# Side-chain replacements in a nanobody against a molybdopterin synthase subunit

The target was the molybdopterin synthase sulfur carrier subunit from Myxococcales.

Target sequence: MTSTTDAPTTDPRDTASGGREVQVLYFAALREQVGRAEEQLTLPAGEVRVAELVRLLEAKHPQLRLDAVRVALNEEFADASAPVAPGDVVALIPPVSGG

Starting nanobody, numbered sequentially along the chain: EVQLLESGGGLVQPGGSLRLSCAASGRTDDIFRMGWFRQAPGKGREFVATIGIHVGKTYYGDSVKGRFTISRDNSKNTAYLQMNSLRAEDTAVYYCAAELPYSLSGYRPEEYDYWGQGTQVTVSS

Modelled complex:
Amino acid sequence: MTSTTDAPTTDPRDTASGGREVQVLYFAALREQVGRAEEQLTLPAGEVRVAELVRLLEAKHPQLRLDAVRVALNEEFADASAPVAPGDVVALIPPVSGG
Amino acid sequence: EVQLLESGGGLVQPGGSLRLSCAASGRTDDIFRMGWFRQAPGKGREFVATIGIHVGKTYYGDSVKGRFTISRDNSKNTAYLQMNSLRAEDTAVYYCAAELPYSLSGYRPEEYDYWGQGTQVTVSS
Repeated sequence: MTSTTDAPTTDPRDTASGGREVQVLYFAALREQVGRAEEQLTLPAGEVRVAELVRLLEAKHPQLRLDAVRVALNEEFADASAPVAPGDVVALIPPVSGG
Repeated sequence: EVQLLESGGGLVQPGGSLRLSCAASGRTDDIFRMGWFRQAPGKGREFVATIGIHVGKTYYGDSVKGRFTISRDNSKNTAYLQMNSLRAEDTAVYYCAAELPYSLSGYRPEEYDYWGQGTQVTVSS
């Protein structure tokens, strides 16, 4: 059981527009490339996986290069096939040499 | 580029409570976890607790589970360690540490990038 109540908008009842949003976090160089530390992203209908989420973000931000980026879902690393659910917190973590 | 400042240490009787604070400053936007380790005389650093900054998942060392609670206030870039039911064996220097998002395990000291100077906690009659 988690003991912290200070999580971002992970409660489905707090999401707007029918509850299909995730919070995207940009770290290090990605933050500079996008120009913001975070954003809300509306998921398309149906099942969405990490691979599809990455493609959506690349389409939304054409300057991003996410091919070497690791993804964490709710503070755990996830692979390309992992499902993404509304309310998830999705961290985009660039390679370690970014500093 | 991240600085960590601990406070709240001191002398307390067995069974008592203390609350430690760790305020982060500088380039805090890339901090992924904050945690607490402790070091008693003649021992290595022992994992105490860690919390993820964005979701707030928490993990505790076996020796403190059920007695200590880690929490955070992101508006202040601060992590807290509430220590209840303190025992003599909890006597140690407590170090705050911050991890950038290159490892997500968070229970090994080698995985933390920034460290505070430590605050003494002494549990004695």

All structures and changes in binding described here came from computation, not from measurement.

## Mutant 1: F32S and K57Y

With F32S and K57Y applied, predicted binding was greatly reduced. The binder's Phe32, in CDR1, had rested against target Phe27, Glu75 and Ala91. Its Lys57, in CDR2, had formed a salt bridge with target Glu76 and hydrogen bonds with Asn74 and Glu75. The mutant could not be placed reliably. Losing either the aromatic ring or the positive charge could have been responsible, and both replacements were discarded.

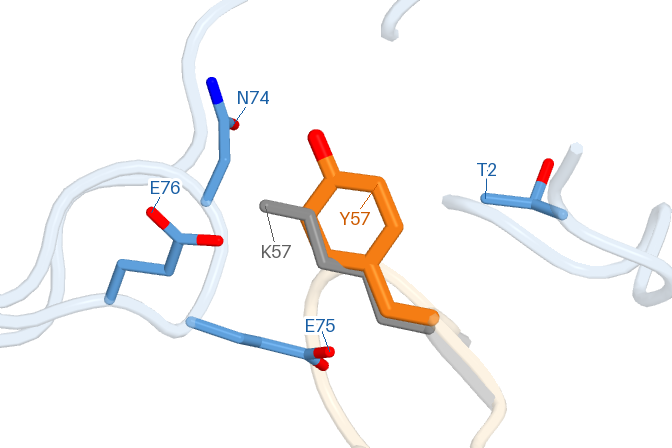
K57Y is overlaid on the parent's pose near target Asn74, Glu75 and Glu76, with the old side chain gray, the new one orange and target residues blue. These views use one predicted model apiece and draw its polar contacts as dashes; some don't hold up in repeat predictions, and the text doesn't count them.

## Mutant 2: R33L and G52H

Summed up briefly, R33L with G52H was predicted to be much worse than the parent sequence. Binder Arg33 (CDR1) and Gly52 (CDR2) had only grazed target Glu75, and no dependable pose emerged for the mutant. Leucine removed a positive charge near that carboxylate while histidine added bulk, but their effects could not be separated.

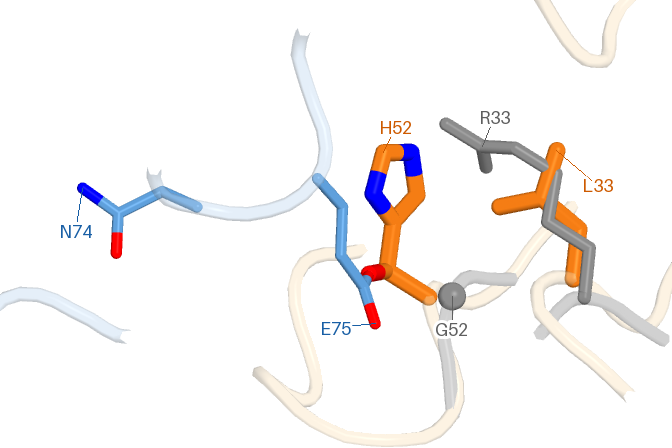
G52H and R33L are shown with target Asn74 and Glu75.

## Mutant 3: I53Y and P101L

Predicted binding strength for the I53Y, P101L mutant was lower than for the parent sequence. In the binder, Ile53 (CDR2) had hardly reached target Glu75, whereas Pro101 (CDR3) had nestled against target Phe27 and Ile93. The mutant's placement was uncertain. Leucine may have fitted that hydrophobic patch less well than proline's compact ring, though the tyrosine could also have interfered.

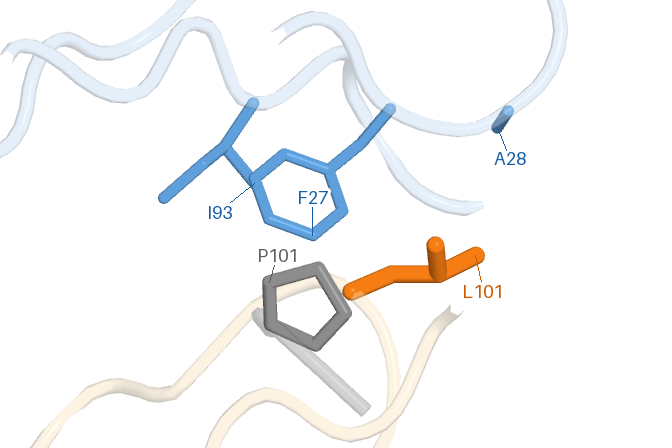
P101L is shown with target Phe27, Ala28 and Ile93.

## Mutant 4: V55F

The V55F mutant was set against the parent sequence, and its predicted binding was about the same. Like valine, phenylalanine at this CDR2 position touched target Asn74, Glu75 and Val89 and kept a backbone hydrogen bond to Glu75. Nearby, binder Lys57 gave up target Asn74 and leaned on Glu76. The larger ring apparently fitted without adding anything, so valine stayed.

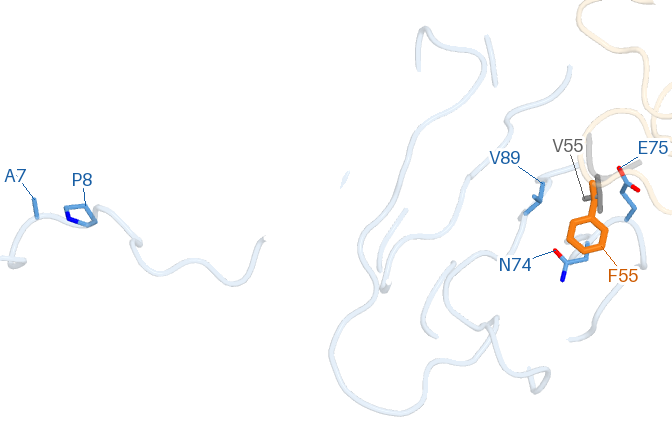
V55F is shown with target Asn74, Glu75 and Val89.

## Mutant 5: V55P

With V55P applied, computed binding fell sharply, and the model found no convincing complex. Valine and phenylalanine had both allowed the binder's backbone to hydrogen-bond to target Glu75. Proline lacks an amide hydrogen and restricts backbone angles, so it probably disrupted that bond or the shape of CDR2.

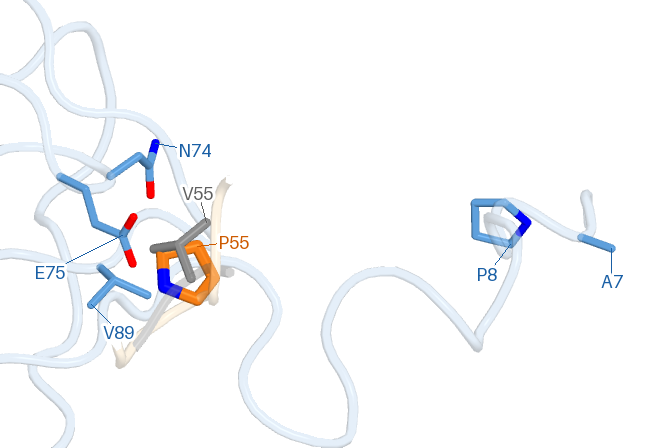
V55P is shown with target Asn74, Glu75 and Val89.

## Mutant 6: G106Y

In a word, the prediction for G106Y was better. Neither glycine nor tyrosine at this CDR3 position made lasting contact with the target, so the contacts did not explain the gain. Tyrosine may have steadied the loop, since glycine allows unusual backbone freedom. G106Y became part of the parent sequence.

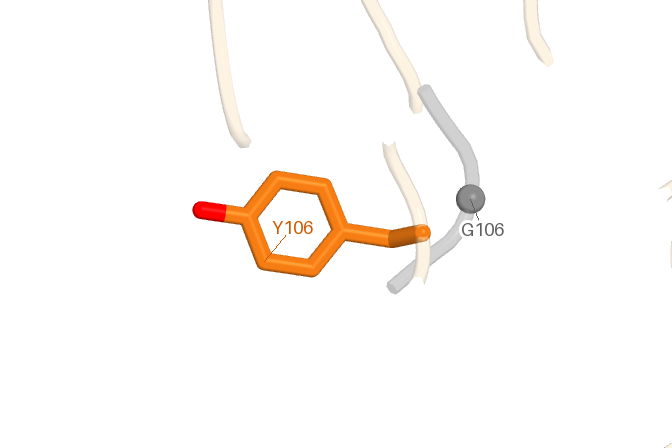
G106Y is shown, with no target residue near enough to be drawn.

## Mutant 7: I31A and V55L

Modelled binding strength for the I31A, V55L mutant was far below that of the parent sequence, and no trustworthy pose was obtained. Binder Ile31 (CDR1) had made no persistent target contact, while Val55 had lain against target Asn74, Glu75 and Val89. Because phenylalanine had been tolerated at position 55, leucine's size alone seemed an unlikely cause. Ile31 may have supported CDR1 from within, but it was not tested separately.

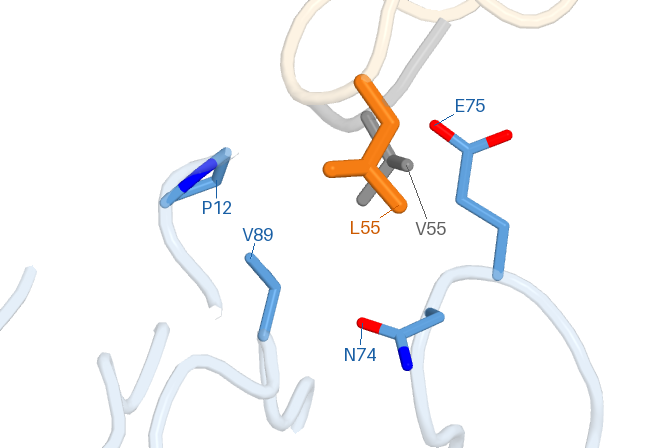
V55L is shown with target Asn74, Glu75 and Val89.

## Mutant 8: D29W and D30E

When the D29W, D30E mutant was compared with the parent sequence, its predicted binding was inferior. In CDR1, Trp29 lay against the target's helical Arg31, which Asp29 had only brushed. Binder Asp30 had formed a salt bridge with that arginine, hydrogen-bonded to the backbone of target Ala28 and packed against Phe27. Glu30 merely grazed Phe27, suggesting that the right charge on a longer side chain was insufficient. Hydrogen bonds from binder His54 to target Glu75 and from Tyr59 to Glu76 also disappeared.

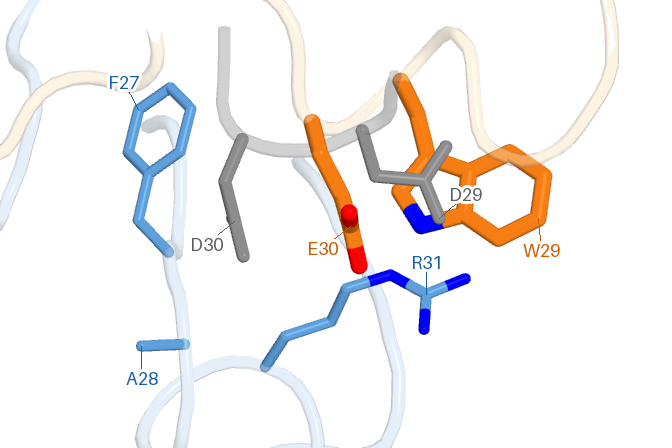
D30E and D29W are shown with target Phe27, Ala28 and Arg31.

## Mutant 9: S105A

With S105A applied, binding was predicted to weaken. Neither residue at this CDR3 position held a contact with the target, yet binder Asp30 lost its packing against target Phe27. The serine hydroxyl may have helped organize the binder's loops, although the contacts offered no direct explanation. Serine was retained.

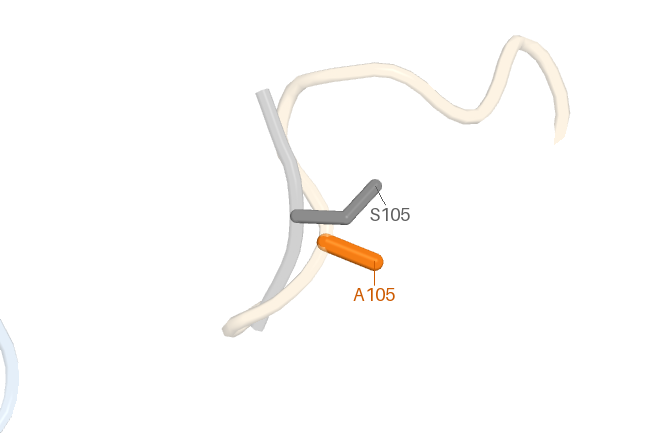
S105A is shown, with no target residue within drawing range.

## Mutant 10: Y59H and L104M

The one-word verdict on Y59H with L104M was better, according to the prediction. In CDR2, His59 gave up the hydrogen bond from Tyr59 to target Glu76. In CDR3, Met104 kept leucine's contact with target Phe77 and also reached Glu75, plausibly because its side chain was longer and more flexible.

Binder Arg33 traded a hydrogen bond to the backbone of target Glu75 for a salt bridge with that residue. Binder His54 and Lys57 lost their backbone hydrogen bonds to Glu75, although Lys57 now packed against it, and Asp29 settled against target Arg31. Neither replacement could be credited alone, and both entered the parent sequence.

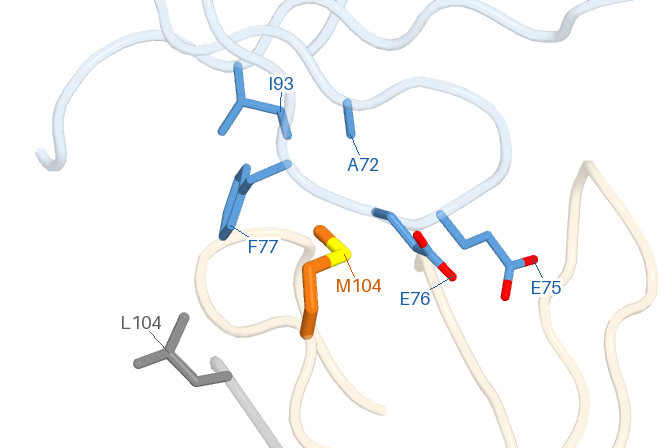
L104M is shown with target Glu75, Glu76 and Phe77, with the old binder overlaid on the new pose.

## Mutant 11: D30G and G52S

Computed binding strength for the D30G, G52S mutant was much lower than for the parent sequence, with no reliable placement on the target. Glycine removed the binder side chain that had engaged target Phe27, Ala28 and Arg31. That loss seemed the likelier cause, although serine at position 52, beside target Glu75, could have contributed.

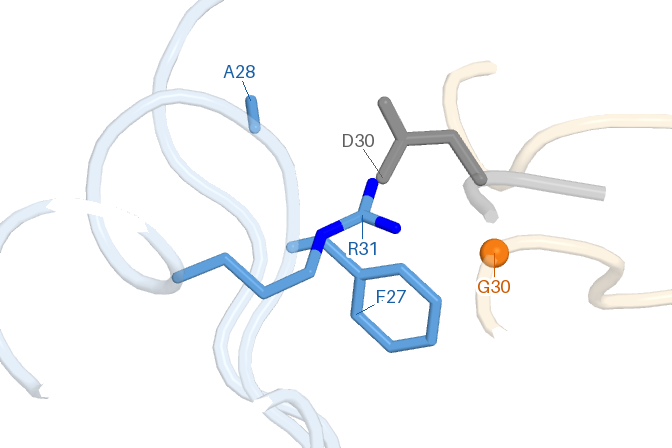
D30G is shown with target Phe27, Ala28 and Arg31.

## Mutant 12: D29Y

Set against the parent sequence, the D29Y mutant was far inferior in predicted binding. Binder Asp29 had packed against target Arg31, which tyrosine scarcely reached. Binder Asp30 also lost target Phe27, and Arg33 lost its salt bridge to Glu75, while His54 and Lys57 regained their backbone hydrogen bonds to Glu75. A small acidic residue probably suited the arginine's surroundings better than an aromatic ring did.

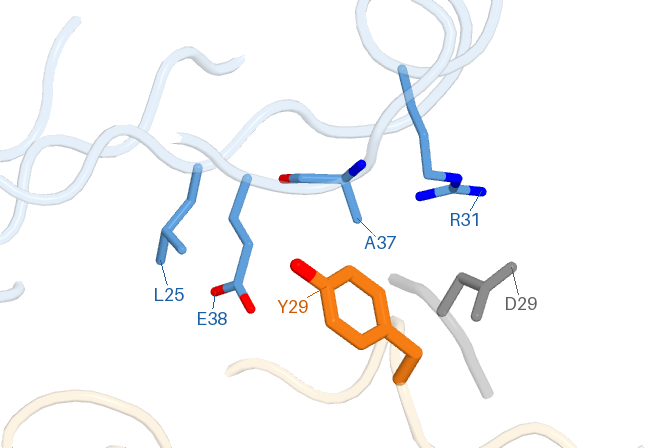
D29Y is shown with target Leu25, Arg31, Ala37 and Glu38.

## Mutant 13: D30E and F32L

With D30E and F32L applied, modelled binding dropped steeply. Binder Glu30 made only glancing contact with target Arg31, again failing to reproduce aspartate's interactions. Leu32 did not maintain phenylalanine's contacts with target Phe27 and Glu75. Binder Asp29 lost target Arg31, Lys57 lost its hydrogen bond to Asn74, and Arg33 lost its salt bridge. Hydrogen bonds from Arg33, His54 and Lys57 to target Glu75 returned but evidently did not compensate. Conservative replacements had loosened much of CDR1's hold.

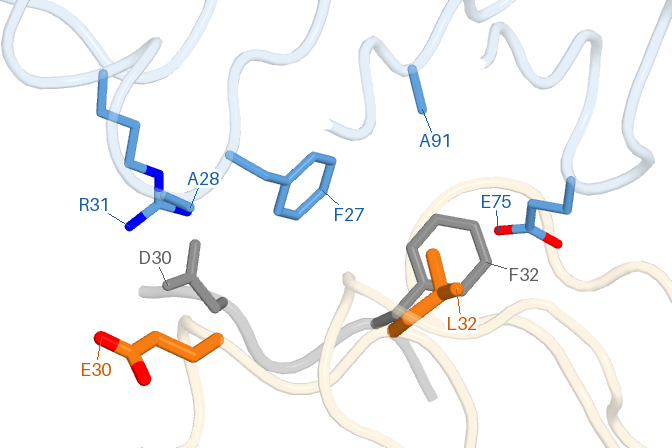
D30E and F32L are shown with target Phe27, Ala28, Arg31 and Glu75.

## Mutant 14: G52N and E99Q

Put in a word, G52N with E99Q was computed to be better. Where glycine had hardly touched target Glu75, binder Asn52 packed against it and formed a hydrogen bond, a natural role for an amide beside a carboxylate. Position 99 in CDR3 had no stable target contact before or after, though removing its charge may have eased repulsion from the acidic loop.

Binder His59 gained a hydrogen bond to target Glu75, Asp30 packed against Ala28, and Met104 reached Ala72. Meanwhile, binder Val55 withdrew from target Asn74 and Glu75, and Lys57 lost its hydrogen bond to Asn74. Both replacements joined the parent sequence, their separate contributions unknown.

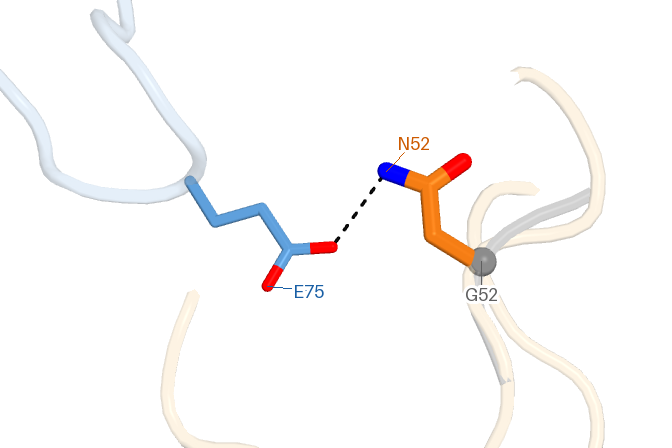
G52N is shown with target Glu75, with the old binder overlaid on the new pose.

## Mutant 15: F32V and K57H

Predicted binding strength for the F32V, K57H mutant fell well below that of the parent sequence, and its pose was unresolved. Binder Phe32 had spanned target Phe27 and Glu75, a reach that valine probably lacked. Histidine also replaced the long, positive Lys57 beside target Glu75 with a mostly neutral ring, so either replacement could have mattered.

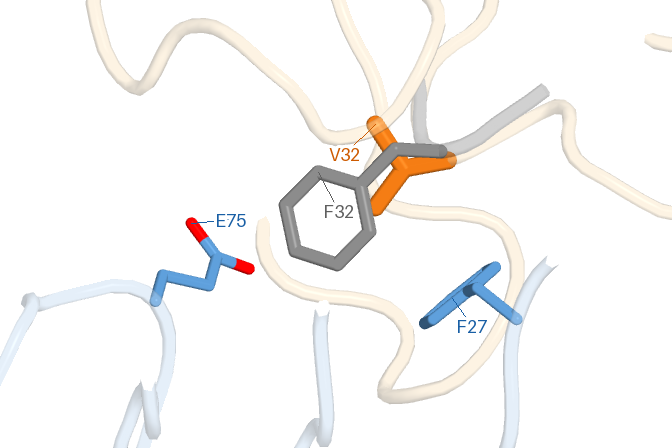
F32V is shown with target Phe27 and Glu75.

## Mutant 16: P101V

The P101V mutant was weighed against the parent sequence, and its computed binding was greatly inferior. No credible complex emerged. This replacement isolated the binder proline that sat against target Phe27 and Ile93. Valine is hydrophobic and similar in size, so proline's ring shape or its restraint of CDR3 probably mattered, consistent with the earlier P101L pair.

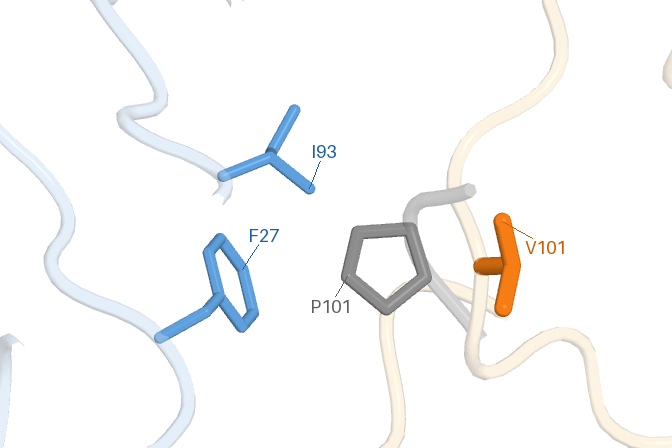
P101V is overlaid on the parent's pose near target Phe27 and Ile93.

## Mutant 17: V55P and Y102R

With V55P and Y102R applied, expected binding was severely reduced, and the binder could not be positioned with confidence. Binder Val55 had touched target Val89, while Tyr102 (CDR3) had covered Ile93 and Val96. Arginine seemed a poor match for those nonpolar residues, but V55P had already been damaging alone, leaving arginine's effect unknown.

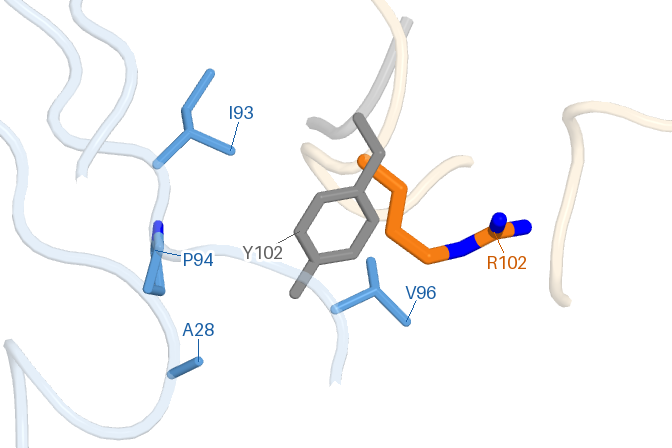
Y102R is shown with target Ile93, Pro94 and Val96.

## Mutant 18: F32T and R33K

In short, F32T with R33K was predicted to be much worse than the parent sequence. Binder Thr32 still touched target Phe27 but lost Glu75. Lys33 preserved arginine's salt bridge with target Glu75 and also packed against it. The surviving charge pair suggested that the missing aromatic ring was the greater problem, although neither replacement was tested alone.

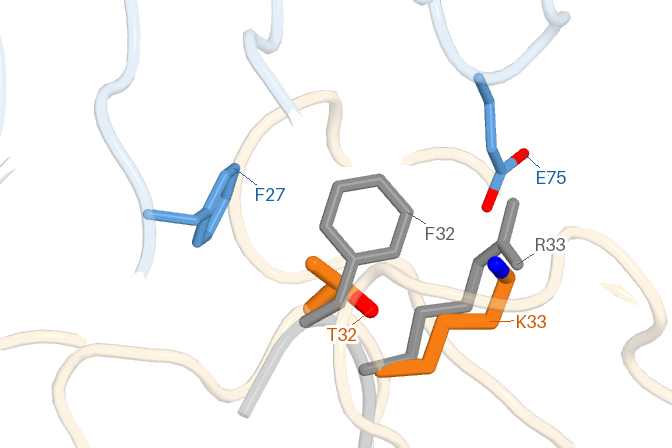
F32T and R33K are shown with target Phe27 and Glu75.

## What the predictions favored

The best design overall was mutant 14, which carried G52N, Y59H, E99Q, L104M and G106Y. It had a confidently modelled interface and was predicted to bind far better than the starting nanobody.

Final sequence: EVQLLESGGGLVQPGGSLRLSCAASGRTDDIFRMGWFRQAPGKGREFVATINIHVGKTHYGDSVKGRFTISRDNSKNTAYLQMNSLRAEDTAVYYCAAQLPYSMSYYRPEEYDYWGQGTQVTVSS

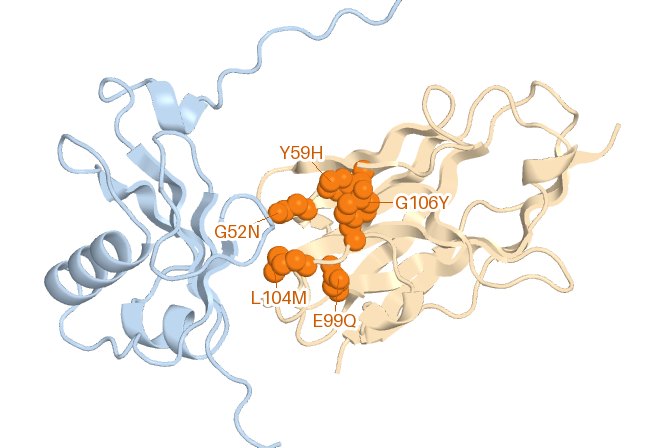
The whole final complex is shown with the target pale blue, the binder pale orange and side chains that differ from the start as orange spheres.

The predictions favored rings against the target's hydrophobic strand residues. Binder Phe32, His54 and Pro101 surrounded target Phe27, while Pro101 and Tyr102 covered Ile93. Nonpolar binder side chains extended the interface, with Val55 on target Val89 and flexible Met104 on Ala72 and Phe77.

The charged sites favored complementary partners. Short acidic side chains at binder positions 29 and 30 suited target Arg31. Target Glu75, in a loop, was met by positive or hydrogen-bonding side chains at binder positions 33, 52, 57 and 59. Away from the interface, the models preferred Ser105 to alanine and Tyr106 to glycine.

The clearest replacements to avoid were tyrosine at 29, proline at 55 and valine at 101, each strongly unfavorable on its own. Every mutant that altered Asp30 or Phe32 also lost predicted binding, always alongside a second replacement, so the models argued for keeping both the short carboxylate and the aromatic ring.